The target is a DUF366 domain-containing protein from Bdellovibrionales: MKTLFIEKKFPYDGTQLHSLFAYLDHKVLGPSIVSWQGACSISFDHMVDGEDLLEQAEIKGDEMLHFIIEVFDRDLFSGVALQRLFASITRDYLQAASSALVGKSLVREGDDIYLDDRKLSISIATKSPVSVMVHFAMNITNDGTPVKTLSLQDLKLDPRKVSEDLMAKFKKEYDSIVVATQKVRPVS

The starting design is a minibinder of 64 residues: DIFDFGAMLFPDQQQLYGLFFAFLEAVTENPEDFPDVNINNDDELYAGFRDFLEEAKKEYDAAQ

Predicted structure:
């Protein structure tokens, strides 16, 4: 799996969640995780999940850390599993890295991460014509978010370092999964 | 998801996605060889990939 932190800041509006996003704009070909910083504002025209439409007022933020994962020759089930793997890696990383979480525990529920009732992140897993894709974003600040959100600012963590560390950890786990599928002997 | 046409020519999914990546690189590096392919237009891209697969199948079969 390849990783890229995109230096240019730009808003996520849902239009980025399309086949070959990393390749067409950033020349990253094949299984990848890419990350950047930007606002988030999702229009009705780009929502892929009916539950997201019900939560639209909470899919906004002025500063978010975005990730797009794209994998090939995988089904949607594997994509949802990878989404939850990334959420789990994120929870474990943030819990260990943040001094602000001493005596407190982040909770993962599926692809969501909370401190108490304060939501850190948003995510969607979907198919493209050629791949399975995940968008995952976490609040850098609480500016422009619903009341009761959690952010990297609250956690006293640098977004760039969080991004690079998470991408490296996810790449390692993804590559380990691929190798593990090569070591399995079938049972009768 | 599934490359239905491609799987008819190359049933091995790892090989089929390898050919897709080779096609994307070829269009990017030598766009003059693919005058009817706009990589930002899905219909043109997939039509170009179909032609690429048919040509690859002919070459593969001729080499057997």
């Amino acid at each position: 799996m390849k990783t890229l932190f995109i230096e240019k800041k730009f808003p996520y509006d849902g239009t980025q969640l399309h086949s070959l996003f990393a390749y067409l704009d950033h020349k990253v070909l094949g299984p990848s995780i890419v990350s950047w910083q930007g606002a988030c504002s999702i229009s009705f025209d780009h929502m892929v999940d009916g539950e997201d439409l019900l939560e639209q007022a909470e899919i906004k933020g002025d500063e978010m850390l975005h990730f797009i994962i794209e994998v090939f020759d995988r089904d949607l089930f594997s994509g949802v599993a990878l989404q939850r793997l990334f959420a789990s890696i994120t929870r474990d990383y943030l819990q260990a890295a943040s001094s602000a979480l001493v005596g407190k525990s982040l909770v993962r529920e599926g692809d969501d991460i909370y401190l108490d009732d304060r939501k850190l992140s948003i995510s969607i897993a979907t198919k493209s014509p050629v791949s399975v894709m995940v968008h995952f974003a976490m609040n850098i600040t609480n500016d422009g978010t619903p009341v009761k959100t959690l952010s990297l600012q609250d956690l006293k963590l640098d977004p760039r370092k969080v991004s690079e560390d998470l991408m490296a950890k996810f790449k390692k786990e993804y590559d380990s999964i691929v190798v593990a599928t090569q070591k399995v002997r079938p049972v009768s | 998801d599934i490359f239905d046409f491609g799987a008819m020519l190359f049933p091995d999914q790892q090989q089929l996605y390898g050919l897709f990546f080779a096609f994307l690189e070829a269009v990017t590096e030598n766009p003059e060889d693919f005058p009817d392919v706009n990589i930002n237009n899905d219909d043109e891209l997939y039509a170009g990939f179909r032609d690429f697969l048919e040509e690859a199948k002919k070459e593969y079969d001729a080499a057997q």

The site brings together three stretches of the target. One carries L20, Y23, L24, D25 and L29, in and around a helix. Another is a loop with F72 and D73, and the third runs from K127 on a strand to P129 and V130 in a loop. The binder meets this surface mainly with helix 2, through Q13, Y17, F20, F21, L24, E25 and T28. Its F3 in helix 1, I39 in a loop and Y46 in helix 3 add further packing.

Every structure and outcome here is a computational prediction, judged at the interface, and none is a measurement. Each mutant is compared with the reference, the best design so far.

What happens when F3Y adds a hydroxyl to a ring in the binder's helix 1?

Result: Predicted binding is about the same. F3 packs against target V130, and tyrosine keeps that contact while adding a hydrogen bond to the V130 backbone. Binder D1 and I2 also gain contacts with target P129 and V130, respectively. Extra contacts need not add up to a better design, and F3 stays.

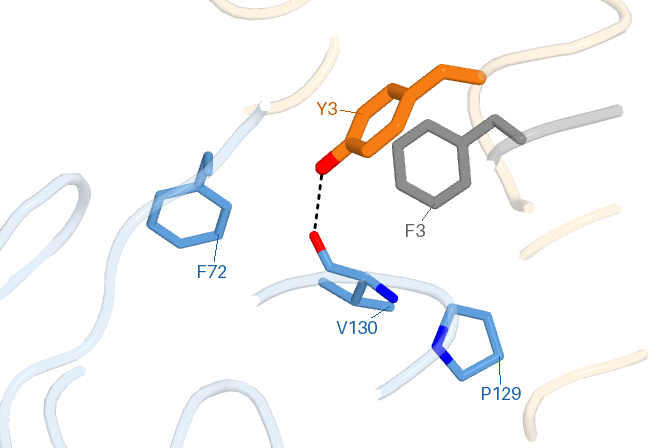
F3Y is shown with the old side chain in gray, the new one in orange, and target F72, P129 and V130 in blue. In every panel, a dashed line is a polar contact in that particular model; the text follows the consensus of the predictions, so the two can differ.

How does the binder respond when E25S shortens a side chain in helix 2?

Result: The mutant is predicted to bind more weakly. E25 rests against target L29, whereas the serine version cannot be placed on the target with confidence. Glutamate's methylene groups may supply packing that serine is too short to offer. E25 is kept.

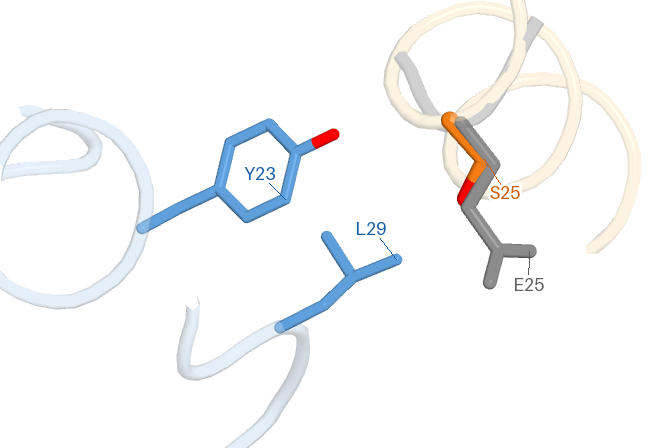
E25S is shown with target Y23 and L29.

What does Y17L do, trading an aromatic ring in helix 2 for a branched aliphatic group?

Result: This mutant is a poorer predicted binder. Y17 lies against target F72 and D73, and with leucine the model finds no reliable arrangement of the complex. That leaves no new contacts to explain the decline, and the starting design remains the reference.

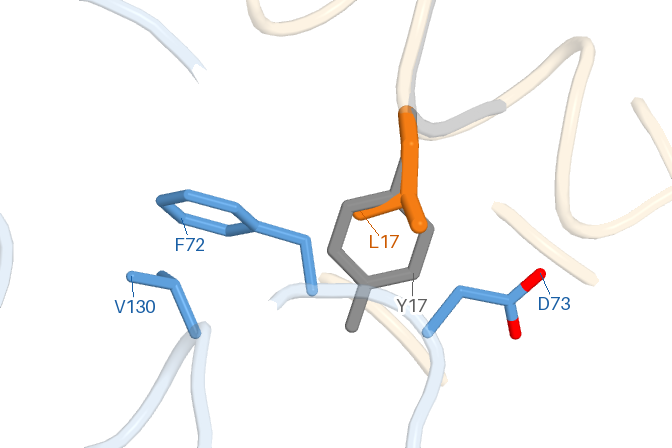
Y17L is overlaid on the earlier design's pose, with target F72, D73 and V130.

What if L45F puts a larger hydrophobic side chain in helix 3?

Result: The calculation strongly disfavors it. L45 only grazes target L20, and with phenylalanine the binder's placement becomes uncertain. A light contact does not necessarily mean spare room, and the rigid ring may not fit here. Leucine stays.

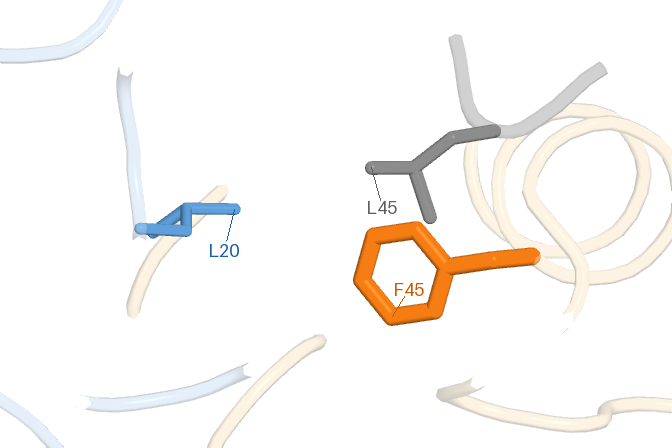
L45F is shown beside target L20.

How does an aromatic ring fare in the binder's loop, with N40F?

Result: By the model, the mutant is far less likely to bind. N40 just brushes target L24. Phenylalanine could in principle pack against a leucine, but no dependable bound structure emerges, so the cause of the loss is unclear. The mutation is dropped.

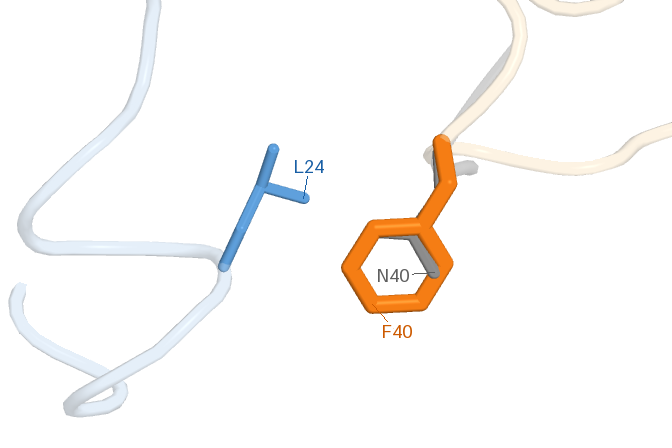
N40F is overlaid on the earlier design's pose, beside target L24.

And what does a long, positively charged side chain do at the same position, with N40R?

Result: The mutation is predicted to boost binding greatly. Where asparagine hardly reaches the target, R40 packs against target L24, hydrogen bonds to its backbone and forms a salt bridge with target D25. Arginine seems to suit both features of this spot, offering a hydrocarbon stem to the leucine and a charged tip to the aspartate. This mutant becomes the reference.

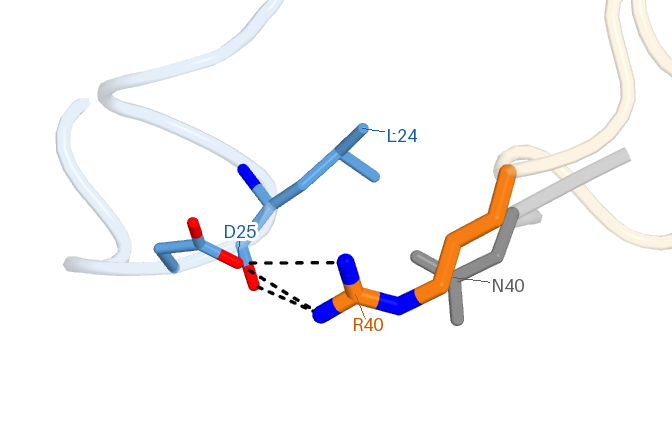
N40R is shown with target L24 and D25.

What follows when R40H exchanges that arginine for histidine?

Result: The mutant is predicted to bind much more weakly. H40 still packs against target L24, but the backbone hydrogen bond and the salt bridge to target D25 are gone. Histidine is shorter and mostly uncharged at neutral pH, which suggests that arginine's advantage lies in its reach and polar contacts more than in packing alone. R40 stays.

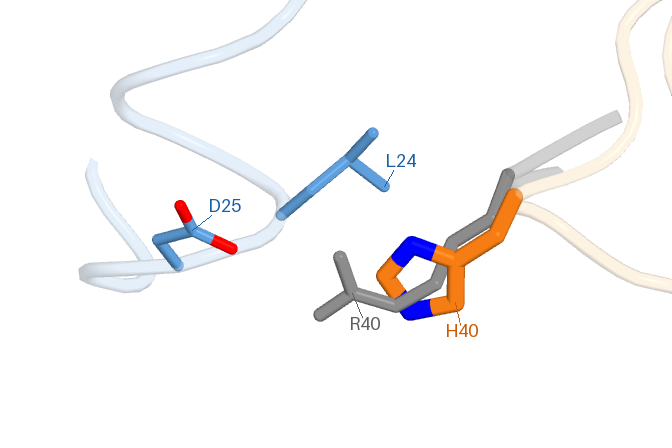
R40H is shown with target L24 and D25.

How does Y17L behave in a binder that now carries R40?

Result: Here it is predicted to boost binding. L17 keeps tyrosine's packing against target F72, a good hydrophobic partner, and gives up the contact with target D73. Elsewhere, binder D1 gains packing and a salt bridge with target K127, though it also comes near the like charge of D73. Binder F3 loses target V130, binder F20 loses target L20, and R40 loses its hydrogen bond to the target backbone.

The gain may reflect this wider rearrangement more than leucine itself. Since the same mutation is disfavored in the starting design, its effect appears to depend on the rest of the binder. L17 joins R40 in the reference.

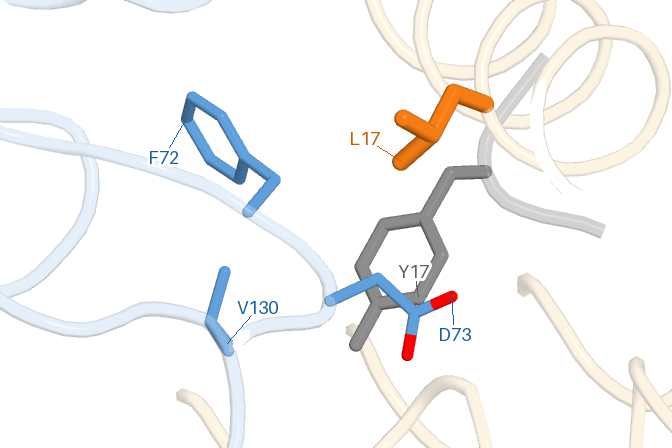
Y17L is shown with target F72, D73 and V130.

What comes of pairing D1S, at the binder's N-terminus, with Q13P in helix 2?

Result: The pair is disfavored by the calculation. D1 packs against target K127 and P129 and forms a salt bridge with the lysine, while serine only skims P129. Q13 packs against target D73 and hydrogen bonds to its side chain and backbone, while proline scarcely meets it. Either loss could be responsible on this evidence, and neither mutation is kept.

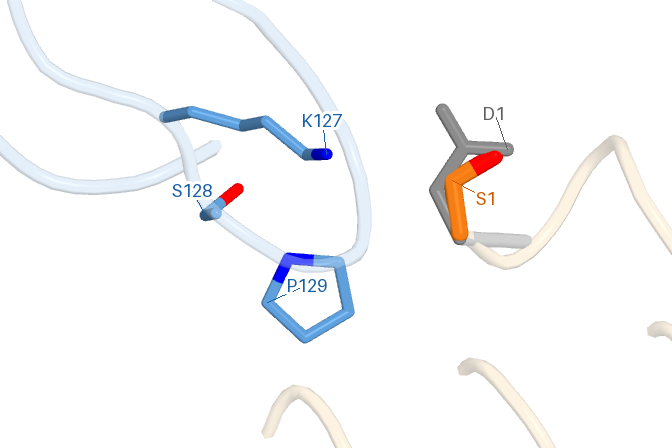
D1S is shown with target K127, S128 and P129.

What if D1N removes the first side chain's charge while preserving its size?

Result: The mutation is predicted to diminish binding. N1 still packs against target P129 and avoids the charge repulsion with target D73, but it no longer engages target K127. Binder F3, L17 and L45 gain packing contacts, while I2 and D42 lose some. The salt bridge is plausibly worth more than relief from the repulsion, and D1 remains.

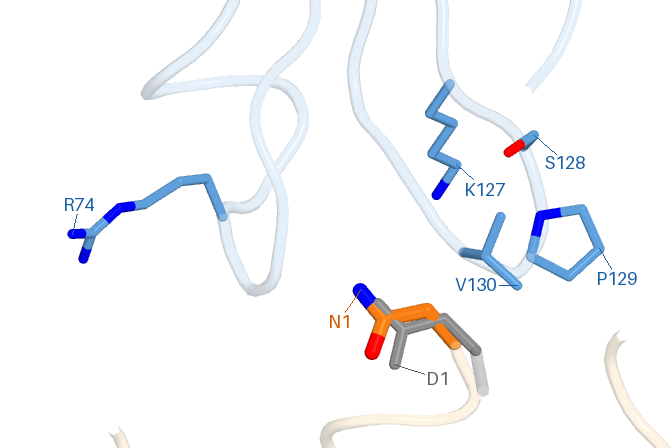
D1N is shown with target R74, K127, S128, P129 and V130.

How does the same swap of acid for amide play out in helix 3, with D42N?

Result: The mutant is less likely to bind, by the model. D42 hydrogen bonds to target S19 and packs against target P129 and V130, of which asparagine retains only P129. Binder L17 gains contact with target D73, but binder D1 loses its salt bridge to target K127. A carboxylate is the stronger hydrogen bond acceptor and may help seat the binder as a whole. D42 is retained.

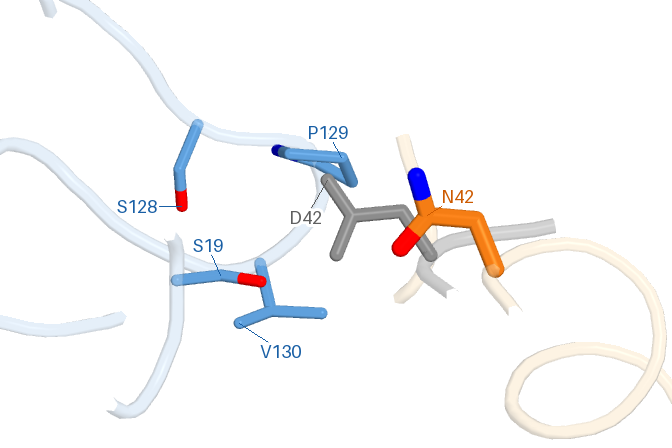
D42N is shown with target S19, S128, P129 and V130.

What is the combined effect of I2L in helix 1 and Q13D in helix 2?

Result: This is a far poorer predicted binder. I2 packs against target P129 and V130 and shares a backbone hydrogen bond with P129, whereas leucine makes only glancing contact with V130. D13 replaces glutamine's hydrogen bonds to target D73 with a negative charge close to that acid. Binder D1 also loses its packing on target K127 and P129. Repulsion and a loosened N-terminus are both plausible causes, but they cannot be separated. The reference is unchanged.

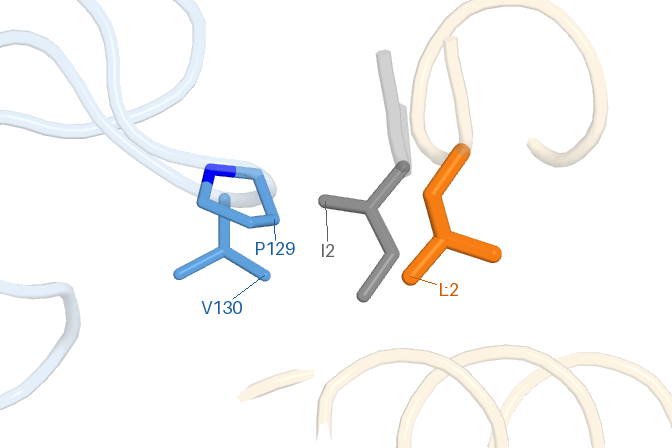
I2L is shown with target P129 and V130.

What does Q13P do by itself?

Result: Predicted binding is essentially unchanged. Proline gives up the hydrogen bonds to target D73 and hardly touches that residue, so those bonds appear dispensable here. This points to D1S as the likelier cause of the loss when it is paired with Q13P, in agreement with D1N. With no gain from proline, the reference keeps Q13.

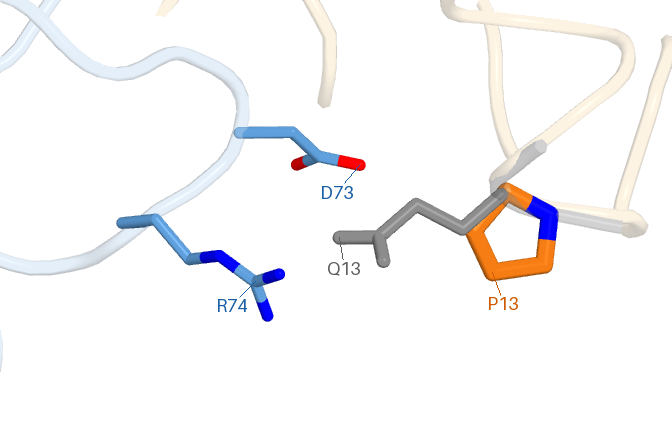
Q13P is shown with target D73 and R74.

What happens when A7R in helix 1 is combined with I39L in the loop?

Result: The mutant is predicted to bind more tightly. A7 has no consistent contact with the target, while R7 reaches target D73 and forms a salt bridge. I39 packs against target Y23 and L24, and leucine keeps only the L24 contact. The new charge pair is an appealing explanation, but neither mutation is tested alone, so the credit belongs to the two together. Both enter the reference.

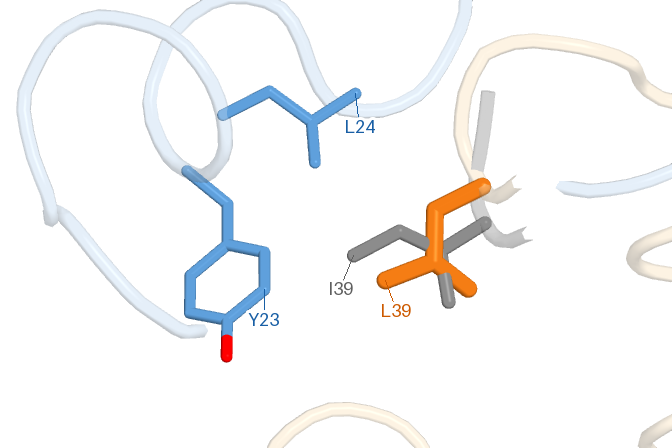
I39L is shown with target Y23 and L24.

How does the binder fare when Y46V puts a smaller side chain in helix 3?

Result: The calculation favors it. Y46 packs against the target in the starting design but has no stable contact in the current reference, and valine only lightly touches target P129 and V130. Elsewhere, binder F3 regains target V130 and binder F20 regains target L20. In exchange, F3 leaves target F72, and target P129 loses its packing with binder D1 and its backbone hydrogen bond with binder I2. Removing the bulky ring may let the hydrophobic face settle more closely. V46 is carried forward.

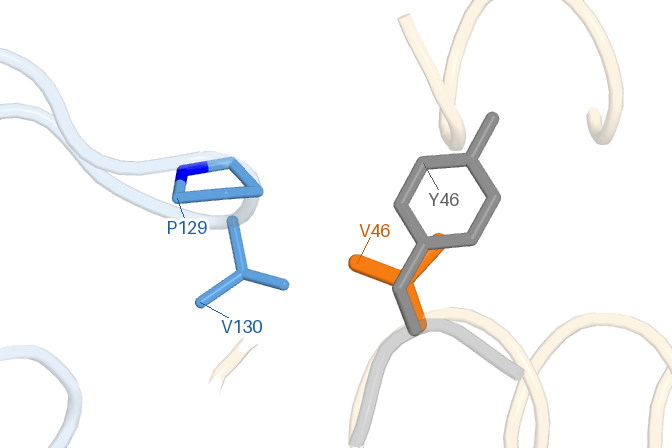
Y46V is shown with target P129 and V130.

The best design overall carries A7R, Y17L, I39L, N40R and Y46V. It is a far better predicted binder than the start, and its interface is modelled with confidence.

Its sequence is: DIFDFGRMLFPDQQQLLGLFFAFLEAVTENPEDFPDVNLRNDDELVAGFRDFLEEAKKEYDAAQ

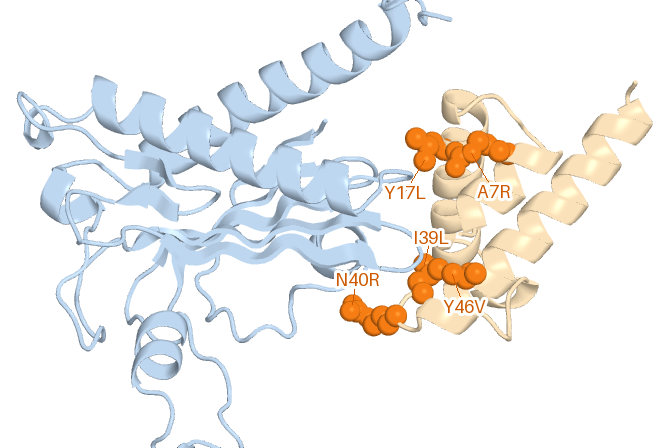
The whole final complex is shown with the target in pale blue, the binder in pale orange and the side chains that differ from the start as orange spheres.

So what does this target want from a binder? The predictions favor a hydrophobic face on helix 2, where binder L17, F20, F21 and L24 together cover target L20, Y23, L29, F72 and V130. Binder F3, L39 and L45 extend that packing, and T28 hydrogen bonds to target Y23. Positions 20, 21, 24 and 28 are never varied, so their importance is inferred from contacts alone, and leucine at 17 is favored only once R40 is present.

Around that face, the predictions favor well-placed charges. The clearest case is arginine at binder position 40, paired with target D25. Arginine at 7, paired with target D73, is favored in company with L39. The model also prefers aspartate at 42 for target S19, the longer glutamate over serine at 25, and the compact valine over tyrosine at 46. Aspartate is preferred at 1 where tested, although its salt bridge to target K127 is absent from the final interface.

The predictions argue against phenylalanine at 40 or 45, histidine at 40, neutralizing binder D1 or D42, and combining I2L with an acid at 13 beside target D73. They also favor judging each mutation in its current background, since a hydrogen bond can be gained or lost with little effect and a single substitution can go either way.